# Substitutions in a nanobody against thiamine-monophosphate kinase

The target was thiamine-monophosphate kinase (ThiL) from Prochlorococcus marinus.

Target sequence: MLKEENTQEILHDLGEQEILNRLRKYMDYGQIDDDTALIKSYKKELIINTDMLVEDVHFSEITTNPNHIGWKAVATNLSDLACSGLEEVIGITVGLSAPSSTPWSWVDGVYTGIKAALNKFGGKLLGGDCSNGKQKTLCITALGTKGPLNLHRSNARPGDYLITSGPHGLSRLGLSLLLSDPITKSINVPNLLKEHAIKAHQEPQPPIKALQTLLKCKPYAMPWNAAATDSSDGLLEAIESLCRSSNCTAVVDHKNLPKHADWPSGKQWNDWCLEGGEDFELVVSLPPNWAKAWLKAMPCTKAIGRMKEGPAKAMWSNGETIQKAMDTKFEHF

Starting nanobody, numbered sequentially rather than by an antibody scheme: QLQLVESGGGLVQAGGSLRLSCTASGFDYDMGWFRQGPGKEREFVASISLSGGSTYYADSVKGRFTISRDNAKNTLYLQMNSLKSEDTAVYYCAAVWKMQVTEPREYNYWGKGTRVTVSS

Here is the predicted structure of the unmutated complex.
């Protein structure tokens, strides 16, 4: 076995000039030397989002590497834009703070992941800044054009179908697998499900294709309005958010929970599907004709229930309120 | 259509090394290497995600083979060390736009292959 020589170049030893020189390959020629980036789109509404990713808060090097961190940072921003009706990604800026002892390979990995996600989903790296700091932190601002769909949580109406753009719980299972949690050892999880779950956790896909298909499926005569939110904080939270904003009841059929084909049976597995989080799917409420068209055009979608008149809450089809089983949602303060 | 062109195959003695390359006309895909030995079905060797962060290896090649990608050059690599006679095969570059997996039928695009012969 050849011992890989790990003489890692650290940021302190490279210095700012060499770091900037190495980052040039991720940007258009000369862009890193400019203070600003020119944006030429001015006849369309623009949408903008900023997210921070902080070491040991939003990512763990135990379960992700720099390429995953860079990818995830873009994907989470683009998921927020998709839920607002994104048409086209213009680009992003990246603020990076890291200790001087940080290996260059870490920074290079982050930017490799960032660029890979932009190449996949659109947009350019427009610029950014690097600074010395005690804790690894990414601040990403993403800019895009708004398309014609008016997506808002308040647009759900009684009689709508409640639909997810994909399966839920995968990222949470992926996390458990990466941490070697005992529950994943107590049953035999099929290899394909393991691969899908780990991928969903480490390299999430923002729901841009689902959004594009939703637009294409809109019946000609219908308004451009639809109710939507993402499921990054969990499927149940997404459903409850739609209910609160639209003042409607969601009636969910337990049998129609959006599970992977090989998803295990049992309460823990249902709880992860409902509350696991970081699945980055659309949760949408649509009139029946639009719903049927979207379900047909995009096989990964699933109708999980109906919206009805009633109090703002999520209920099972037997009339019982869906109870939160997992601990409190994440809060910074 | 995506075009994948492998290179770097050849004859090598057991214990030796080869580096395979695959150039692609587009590179926003998860990528993999597969191989087909004499009289055998095509089997998974290694895969790498678009971000470069996730790599998977068949048990038979772990520790000996390294998959990597250079997205700036649209090139996929397979570094093969400590080669054995059972590594003799035609090696194929493959791409999938949605998700890397180990099943050959999940991959959307394939190269023509490059032959590796390991002599004793």
């Amino acid at each position: 076995m050849l011992k890989e020589e790990n003489t890692q170049e650290i940021l302190h030893d490279l210095g700012e000039q060499e770091i900037l020189n190495r980052l040039r390959k991720y940007m258009d020629y000369g862009q890193i030397d400019d203070d600003t980036a020119l944006i030429k789109s001015y006849k369309k509404e623009l949408i903008i989002n900023t997210d921070m990713l902080v070491e040991d808060v939003h990512f763990s090097e135990i379960t992700t590497n720099p390429n995953h961190i860079g990818w995830k940072a873009v994907a989470t921003n683009l998921s927020d834009l998709a839920c607002s009706g994104l048409e086209e990604v213009i680009g992003i800026t990246v603020g990076l703070s890291a200790p001087s002892s940080t290996p260059w390979s870490w920074v290079d990995g982050v930017y490799t992941g960032i660029k890979a996600a932009l190449n996949k989903f659109g947009g350019k790296l427009l610029g950014g800044d690097c600074s010395n700091g005690k804790q690894k932190t990414l601040c990403i601002t993403a800019l895009g054009t708004k398309g014609p769909l008016n997506l808002h949580r308040s647009n759900a109406r009684p009689g709508d179908y409640l639909i997810t753009s994909g399966p839920h719980g995968l990222s949470r299972l992926g996390l458990s697998l990466l941490l070697s949690d005992p529950i994943t050892k107590s049953i035999n999880v099929p290899n394909l499900l393991k691969e899908h779950a780990i991928k969903a956790h480490q390299e999430p896909q923002p729901p841009i294709k689902a959004l594009q298909t939703l637009l294409k499926c809109k019946p000609y005569a219908m308004p451009w309005n639809a109710a939507a939110t993402d499921s990054s904080d969990g499927l149940l939270e997404a459903i409850e958010s739609l209910c609160r904003s639209s003042n409607c009841t969601a009636v969910v059929d337990h049998k129609n929970l959006p599970k992977h084909a090989d998803w295990p049976s049992g309460k823990q597995w249902n709880d992860w599907c409902l509350e696991g989080g970081e699945d980055f799917e659309l949760v949408v409420s649509l009139p029946p004709n639009w719903a049927k068209a979207w379900l047909k055009a995009m096989p990964c979608t699933k109708a999980i229930g109906r919206m009805k008149e009633g109090p703002a809450k999520a209920m099972w089809s037997n009339g019982e309120t869906i109870q939160k089983a997992m601990d409190t949602k994440f809060e910074h303060f | 259509q995506l075009q994948l062109v492998e290179s770097g195959g050849g004859l090598v003695q057991a214990g030796g090394s080869l580096r395979l390359s695959c150039t692609a006309s587009g590179f926003d895909y998860d990528m993999g290497w597969f191989r087909q030995g004499p009289g055998k079905e095509r089997e998974f060797v290694a895969s790498i995600s678009l971000s470069g962060g996730s790599t998977y290896y068949a048990d038979s090649v772990k520790g000996r083979f390294t998959i990597s990608r250079d997205n700036a050059k649209n090139t996929l690599y397979l570094q093969m060390n400590s080669l054995k006679s059972e590594d003799t095969a035609v090696y194929y570059c493959a791409a999938v736009w949605k998700m890397q997996v180990t099943e050959p039928r999940e991959y959307n695009y394939w190269g023509k292959g490059t032959r590796v012969t390991v002599s004793s």

All structures and effects on binding described here were predicted by computation, and none was measured in a laboratory.

## Gly52 to Lys and Lys98 to Met

Applied to the starting nanobody, the first parent, Gly52 to Lys in the CDR2 loop and Lys98 to Met in CDR3 were predicted to disfavor binding. The pair moved a positive charge from one loop to another. Neither parent nor candidate could be placed reliably on the target, so contacts offered no explanation. The parent was kept.

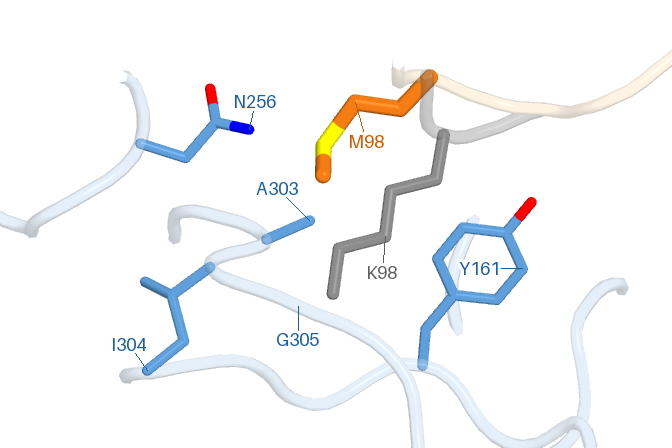
Lys98 to Met near target Tyr161, Asn256 and Ile304, with the parent overlaid on the candidate's pose; the old side chain is gray, the new one orange and target residues blue. Dashes in these pictures mark polar contacts in a single prediction; the description keeps to bonds found in a majority of the models.

## Asp30 to Val and Met99 to Lys

Versus the parent, the candidate with Asp30 to Val and Met99 to Lys was expected to be the weaker binder. It lost an acid in CDR1 and exchanged a hydrophobic CDR3 side chain for a basic one. Its position on the target remained uncertain, leaving the cause unclear, and both substitutions were dropped.

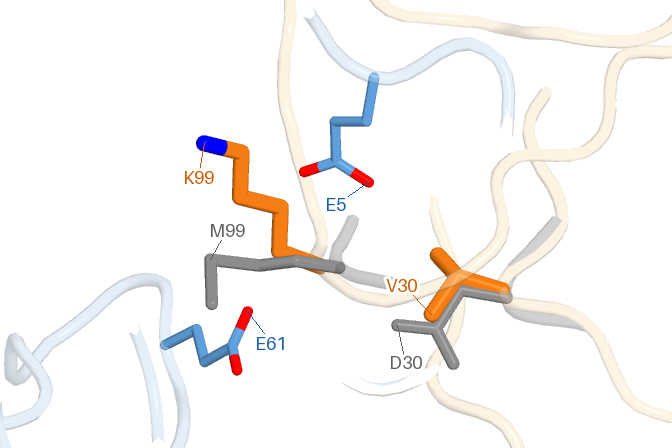
Met99 to Lys and Asp30 to Val near target Glu5 and Glu61, with the parent overlaid on the candidate's pose.

## Gly52 to Gln and Lys98 to Asn

A candidate carrying Gly52 to Gln and Lys98 to Asn was built from the same parent and was modelled as the weaker binder. Both positions now held neutral amides, able to donate and accept hydrogen bonds, but no dependable binding mode emerged to explain the decline. The starting nanobody remained the parent.

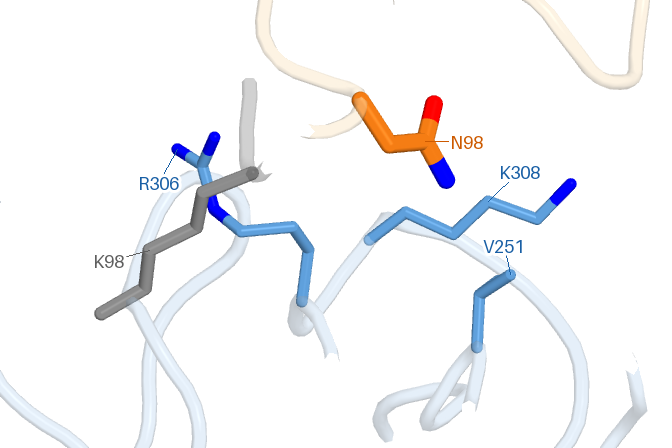
Lys98 to Asn near target Val251, Arg306 and Lys308, with the parent overlaid on the candidate's pose.

## Lys98 to Gln and Val101 to Thr

Together, the CDR3 substitutions Lys98 to Gln and Val101 to Thr were predicted to favor binding. The nanobody now adopted a well-defined pose, with its Gln98 grazing target Lys199 and its Thr101 grazing target Glu195, both in a helical part of the surface.

Removing a positive charge near a target lysine may have relieved repulsion, and threonine offered a hydroxyl near a glutamate while keeping roughly the shape of valine. The contacts were light, however, and neither substitution was tested alone. This candidate became the parent.

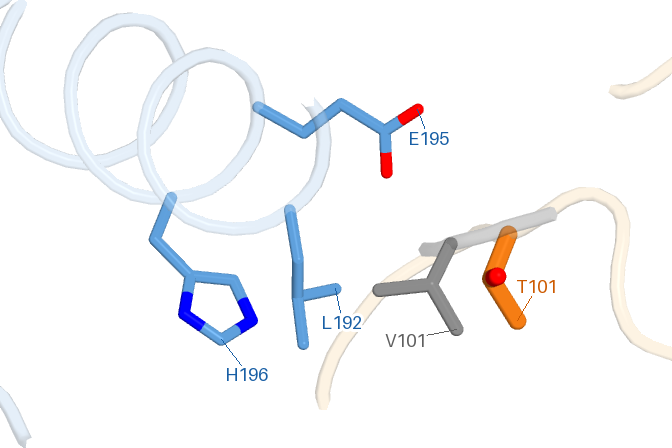
Val101 to Thr beside target Leu192, Glu195 and His196.

## Leu50 to Tyr and Gly53 to His

Versus the new parent, the candidate with Leu50 to Tyr and Gly53 to His in CDR2 was computed to be a far weaker binder. In the parent, Leu50 rested against target Trp71 and Lys120, while the backbone of Gly53 hydrogen-bonded to target Asn65 and His68. The candidate no longer docked reliably. A side chain at position 53 may have obstructed that close backbone approach, although the tyrosine could also have contributed. Neither was kept.

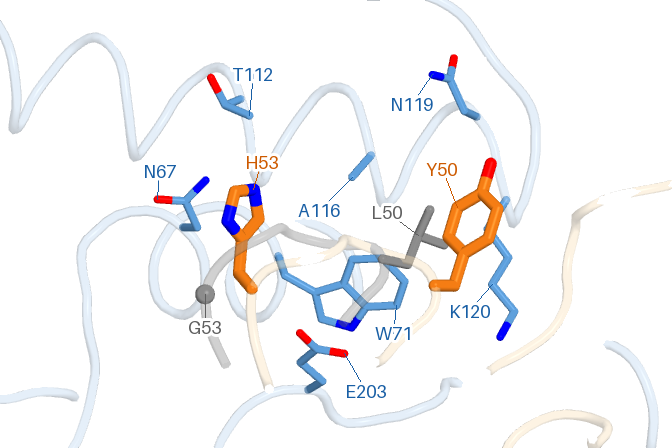
Gly53 to His and Leu50 to Tyr among target Asn67, Trp71, Lys120 and Glu203.

## Leu50 to Val and Met99 to Trp

Built from the parent with Leu50 to Val and Met99 to Trp, this candidate was predicted to be the stronger binder. The shorter Val50 kept the contact with target Trp71 but gave up Lys120. Met99 had lain against target Glu195, His196 and Lys199, whereas Trp99 covered His196, Lys199 and Ala200.

Elsewhere, the backbone of binder Trp97 gained a hydrogen bond to target Lys120, binder Thr101 gained one to target Glu195, and binder Gln98 met target Gln205. The bond from binder Gly53 to target His68 was lost. The broad indole plausibly suited the helical surface better than flexible methionine, but the gain belonged to the pair, and both were carried forward.

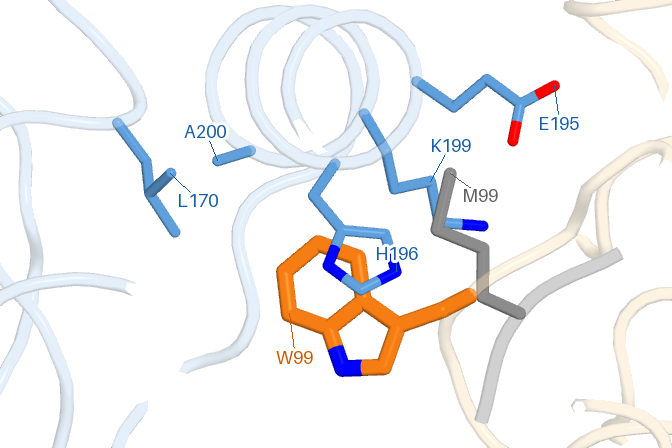
Met99 to Trp against target Leu170, Glu195, His196, Lys199 and Ala200.

## Val50 to Leu and Gly52 to Asn

Applied to the parent, Val50 to Leu and Gly52 to Asn strongly disfavored predicted binding. The parent's Val50 sat on target Trp71 and its Gly52 just reached target Asn67, whereas the candidate had no trustworthy placement. Glycine permits backbone turns that other residues adopt less easily, so its replacement may have distorted CDR2, though the leucine's share was unknown. The parent stood.

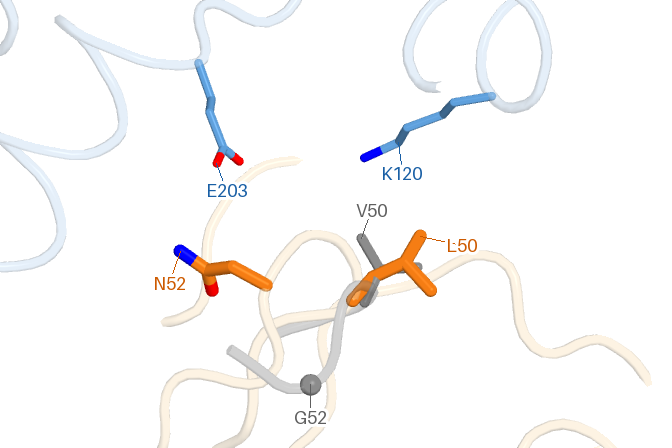
Val50 to Leu and Gly52 to Asn near target Lys120 and Glu203, with the parent overlaid on the candidate's pose.

## Asp28 to Gly and Gly52 to Asn

Compared with the parent, the candidate with Asp28 to Gly and Gly52 to Asn was expected to bind much more weakly. Binder Asp28 in CDR1 had leaned on target Lys120 and made a backbone hydrogen bond to it. Glycine removed the acid near that lysine and may have loosened the loop. The defined pose vanished, as it had with the previous Asn52 candidate, which also cast suspicion on the asparagine. Both substitutions were discarded.

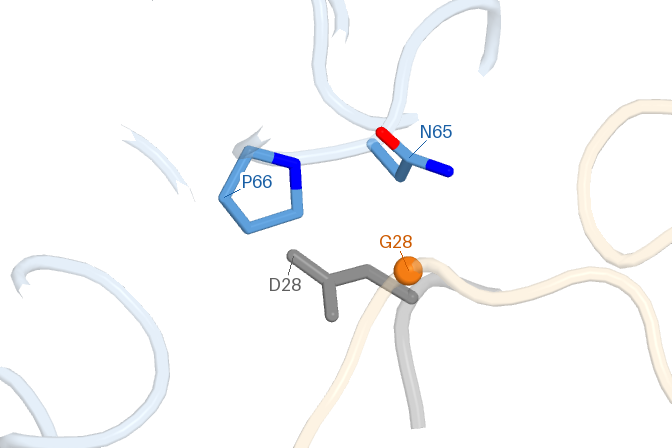
Asp28 to Gly near target Asn65 and Pro66, with the parent overlaid on the candidate's pose.

## Val50 to Leu and Thr101 to Lys

The candidate made from the parent by Val50 to Leu and Thr101 to Lys was modelled as a far weaker binder. Binder Thr101 had hydrogen-bonded to target Glu195. Lysine could in principle have paired with that acid, but the complex became too uncertain to assign contacts. The longer side chain may have fitted poorly, or Leu50 may have unsettled the fit at target Trp71. The parent was retained.

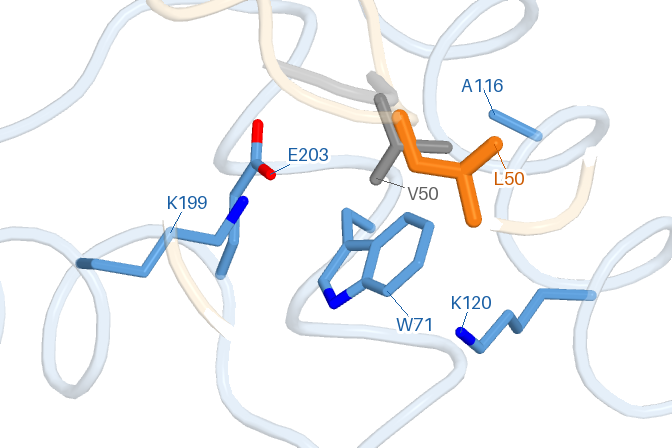
Val50 to Leu among target Trp71, Ala116, Lys120, Lys199 and Glu203.

## Tyr56 to Trp and Trp99 to Leu

Introduced into the parent, Tyr56 to Trp and Trp99 to Leu were computed to disfavor binding. Tyr56, at the end of CDR2, had skimmed target Ile198 and Gln202, and Trp56 settled on target Glu195 instead. Leu99 held on to target His196 but lacked the indole's contacts with Lys199 and Ala200.

The backbones of binder Gly53 and Ser54 gained hydrogen bonds to target His68, and binder Gln98 met target Lys120. However, binder Trp97 lost its bond to that lysine, and binder Thr101 and Thr102 lost theirs to target Glu195. The pattern suggested a looser grip by CDR3 that gains in CDR2 did not repay. The parent was unchanged.

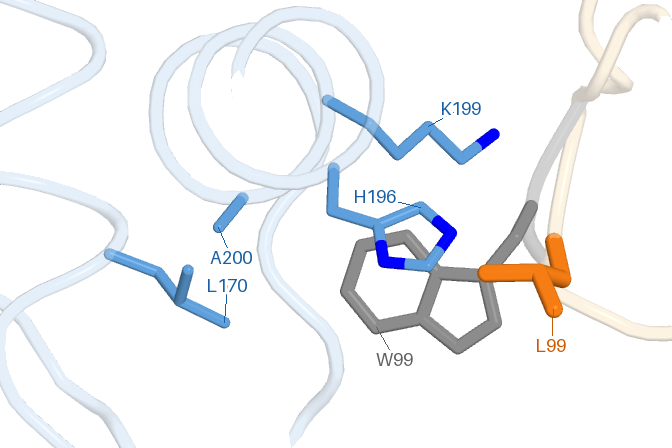
Trp99 to Leu beside target Leu170, His196, Lys199 and Ala200.

## Asp28 to Glu and Gln100 to Ser

Versus the parent, the candidate with Asp28 to Glu and Gln100 to Ser was predicted to be a far stronger binder. Glu28 stayed against target Lys120, though without the backbone hydrogen bond. In CDR3, Gln100 had only brushed target Glu195 and Lys199, while Ser100 hydrogen-bonded to Lys199 through both backbone and side chain.

Binder Tyr56 also closed onto that lysine, and binder Trp99 reached a target loop, contacting Gln205 and bonding to the backbone of Glu203. Binder Thr101 lost its hydrogen bond to target Glu195. The small serine may have let CDR3 seat more closely, although its effect could not be separated from that of Glu28. The candidate became the parent.

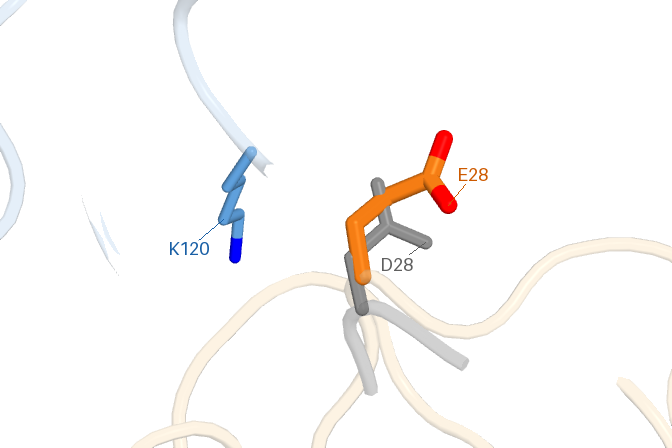
Asp28 to Glu beside target Lys120.

## Val50 to Leu and Thr101 to Leu

Derived from this parent by Val50 to Leu and Thr101 to Leu, the next candidate was modelled as much the weaker binder. Leu50 touched target Lys120 as well as Trp71. Thr101 had nestled against target Leu192 and Glu195, but Leu101 made only glancing contact with Glu195.

Binder Tyr56 and Trp99 both came away from target Lys199, and Trp99 also exchanged target Ala200 for Pro167. Binder Thr66, in the framework, met target Leu2. Such scattered changes suggested that the nanobody had shifted on its site. Neither substitution was adopted.

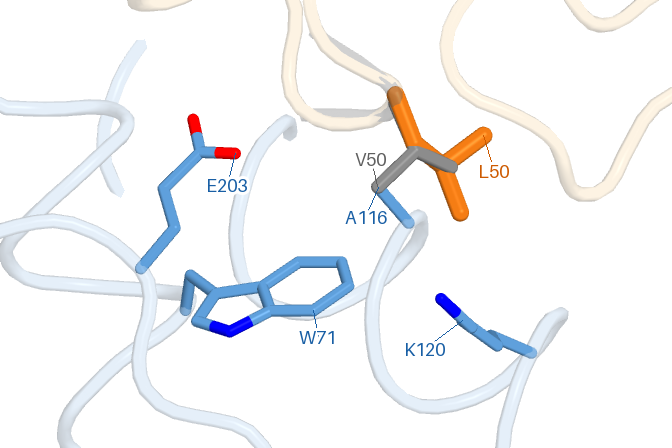
Val50 to Leu beside target Trp71, Ala116, Lys120 and Glu203.

## Asp30 to Tyr and Gly52 to Phe

Applied to the parent, Asp30 to Tyr and Gly52 to Phe were expected to disfavor binding severely. Binder Asp30 had formed a salt bridge with target Lys199, despite lying near the like charge of target Glu203. Tyrosine removed both attraction and repulsion, while phenylalanine added a ring where glycine had passed close to target Asn67. No reliable pose survived, perhaps through loss of the salt bridge, disturbance of CDR2 or both. The parent was kept.

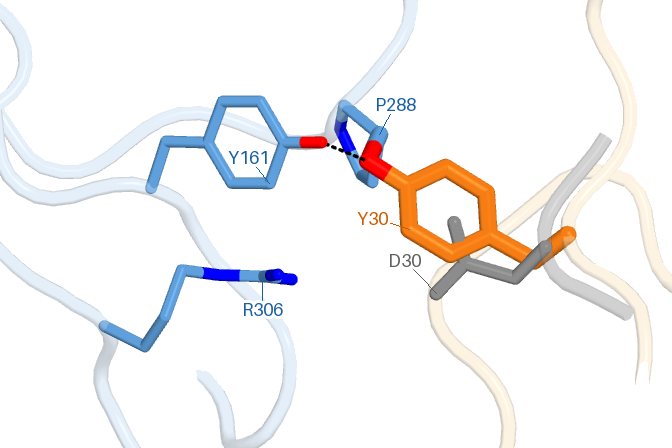
Asp30 to Tyr near target Tyr161, Pro288 and Arg306, with the parent overlaid on the candidate's pose.

## Glu28 to Asp and Val50 to Leu

Against the parent, the candidate with Glu28 to Asp and Val50 to Leu was computed to be a far weaker binder. The shorter Asp28 scarcely reached target Lys120, while Leu50 spread from target Trp71 to Ala116 and Lys120. Binder Ser54, Trp99 and Thr101 gained hydrogen bonds to target His68, His196 and Glu195, respectively, but binder Tyr56, Gln98 and Trp99 lost their respective contacts with target Lys199, Gln205 and Ala200.

Since Ser100 was still present, it evidently could not secure the parent's fit by itself. Both reversions were rejected.

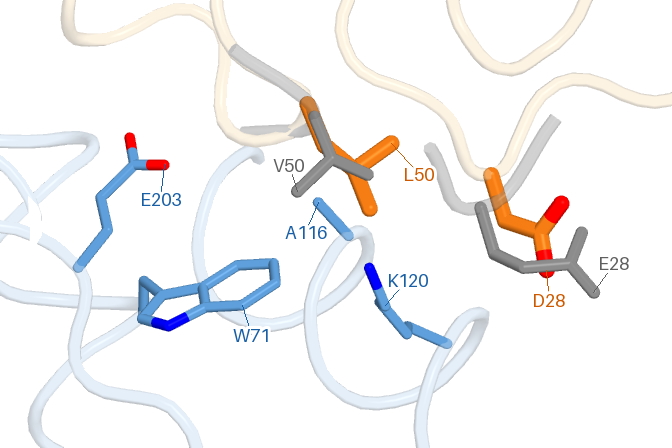
Val50 to Leu and Glu28 to Asp among target Trp71, Ala116, Lys120 and Glu203.

## Val50 to Phe and Trp97 to Tyr

The candidate with Val50 to Phe and Trp97 to Tyr was built from the parent, and its predicted binding was about the same. Phe50 extended beyond target Trp71 to Ala116, Asn119 and Lys120. In CDR3, Tyr97 reproduced the tryptophan's contacts with target Lys120 and Lys209, including the backbone hydrogen bond to Lys120. Binder Glu28 also met target Asn119, and binder Ser54 bonded to target Glu203.

The added contacts brought no net gain, although opposing effects could have cancelled. The tolerance of phenylalanine argued against size alone as the reason the Leu50 candidates had fared poorly. The parent was retained.

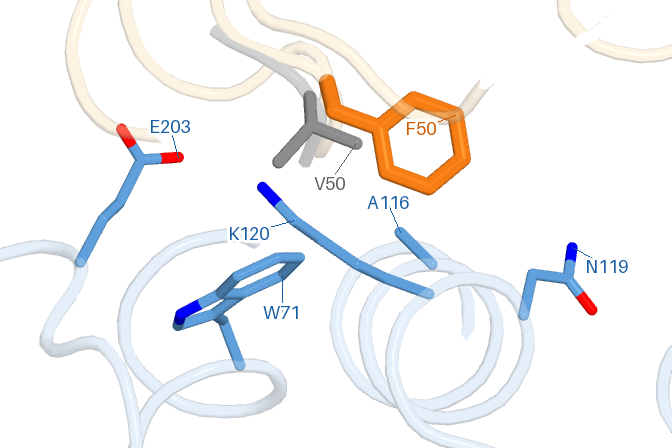
Val50 to Phe among target Trp71, Ala116, Asn119, Lys120 and Glu203.

## The resulting nanobody and the target's preferences

The best design was the candidate that introduced Asp28 to Glu and Gln100 to Ser, having inherited Leu50 to Val, Lys98 to Gln, Met99 to Trp and Val101 to Thr. It had a confidently modelled interface and was predicted to bind far better than the starting nanobody.

Final sequence: QLQLVESGGGLVQAGGSLRLSCTASGFEYDMGWFRQGPGKEREFVASISVSGGSTYYADSVKGRFTISRDNAKNTLYLQMNSLKSEDTAVYYCAAVWQWSTTEPREYNYWGKGTRVTVSS

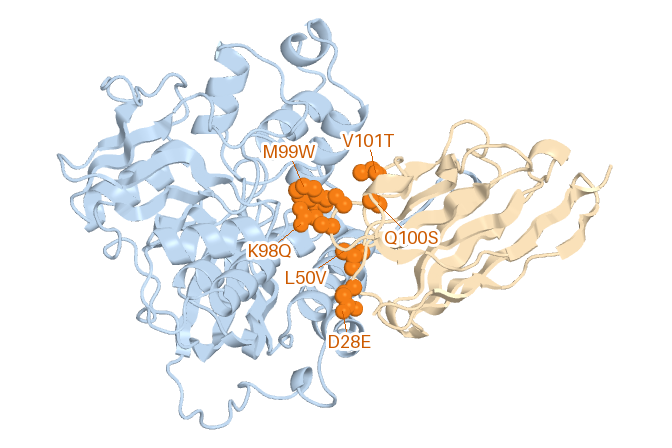
The whole final complex, with the target pale blue, the binder pale orange and side chains that differ from the start as orange spheres.

The predictions favored a binder organized around target Lys199, with an acid at binder position 30 for the salt bridge, a small hydrogen-bonding serine at 100, and aromatic packing from Tyr56 and Trp99. They also favored neutral Gln98 beside target Gln205 and compact, polar Thr101 against target Leu192 and Glu195. Binder Thr102 and Glu106, never varied, added hydrogen bonds to target Glu195 and His196, respectively.

At target Lys120, the favored binder offered glutamate at 28 and an aromatic ring at 97, while target Trp71 took valine at 50, or phenylalanine when paired with Tyr97. Small CDR2 residues, Ser49, Ser51, Gly53 and Ser54, supplied hydrogen bonds across target Asn65, Asn67, His68 and Glu203.

The predictions disfavored candidates that replaced Gly52, Gly53 or Asp30, restored leucine at 50, put glycine at 28, or placed leucine or lysine at 99 or 101. Because substitutions came in pairs, these preferences remained inferences, with the most consistent support for keeping Gly52 and avoiding Leu50.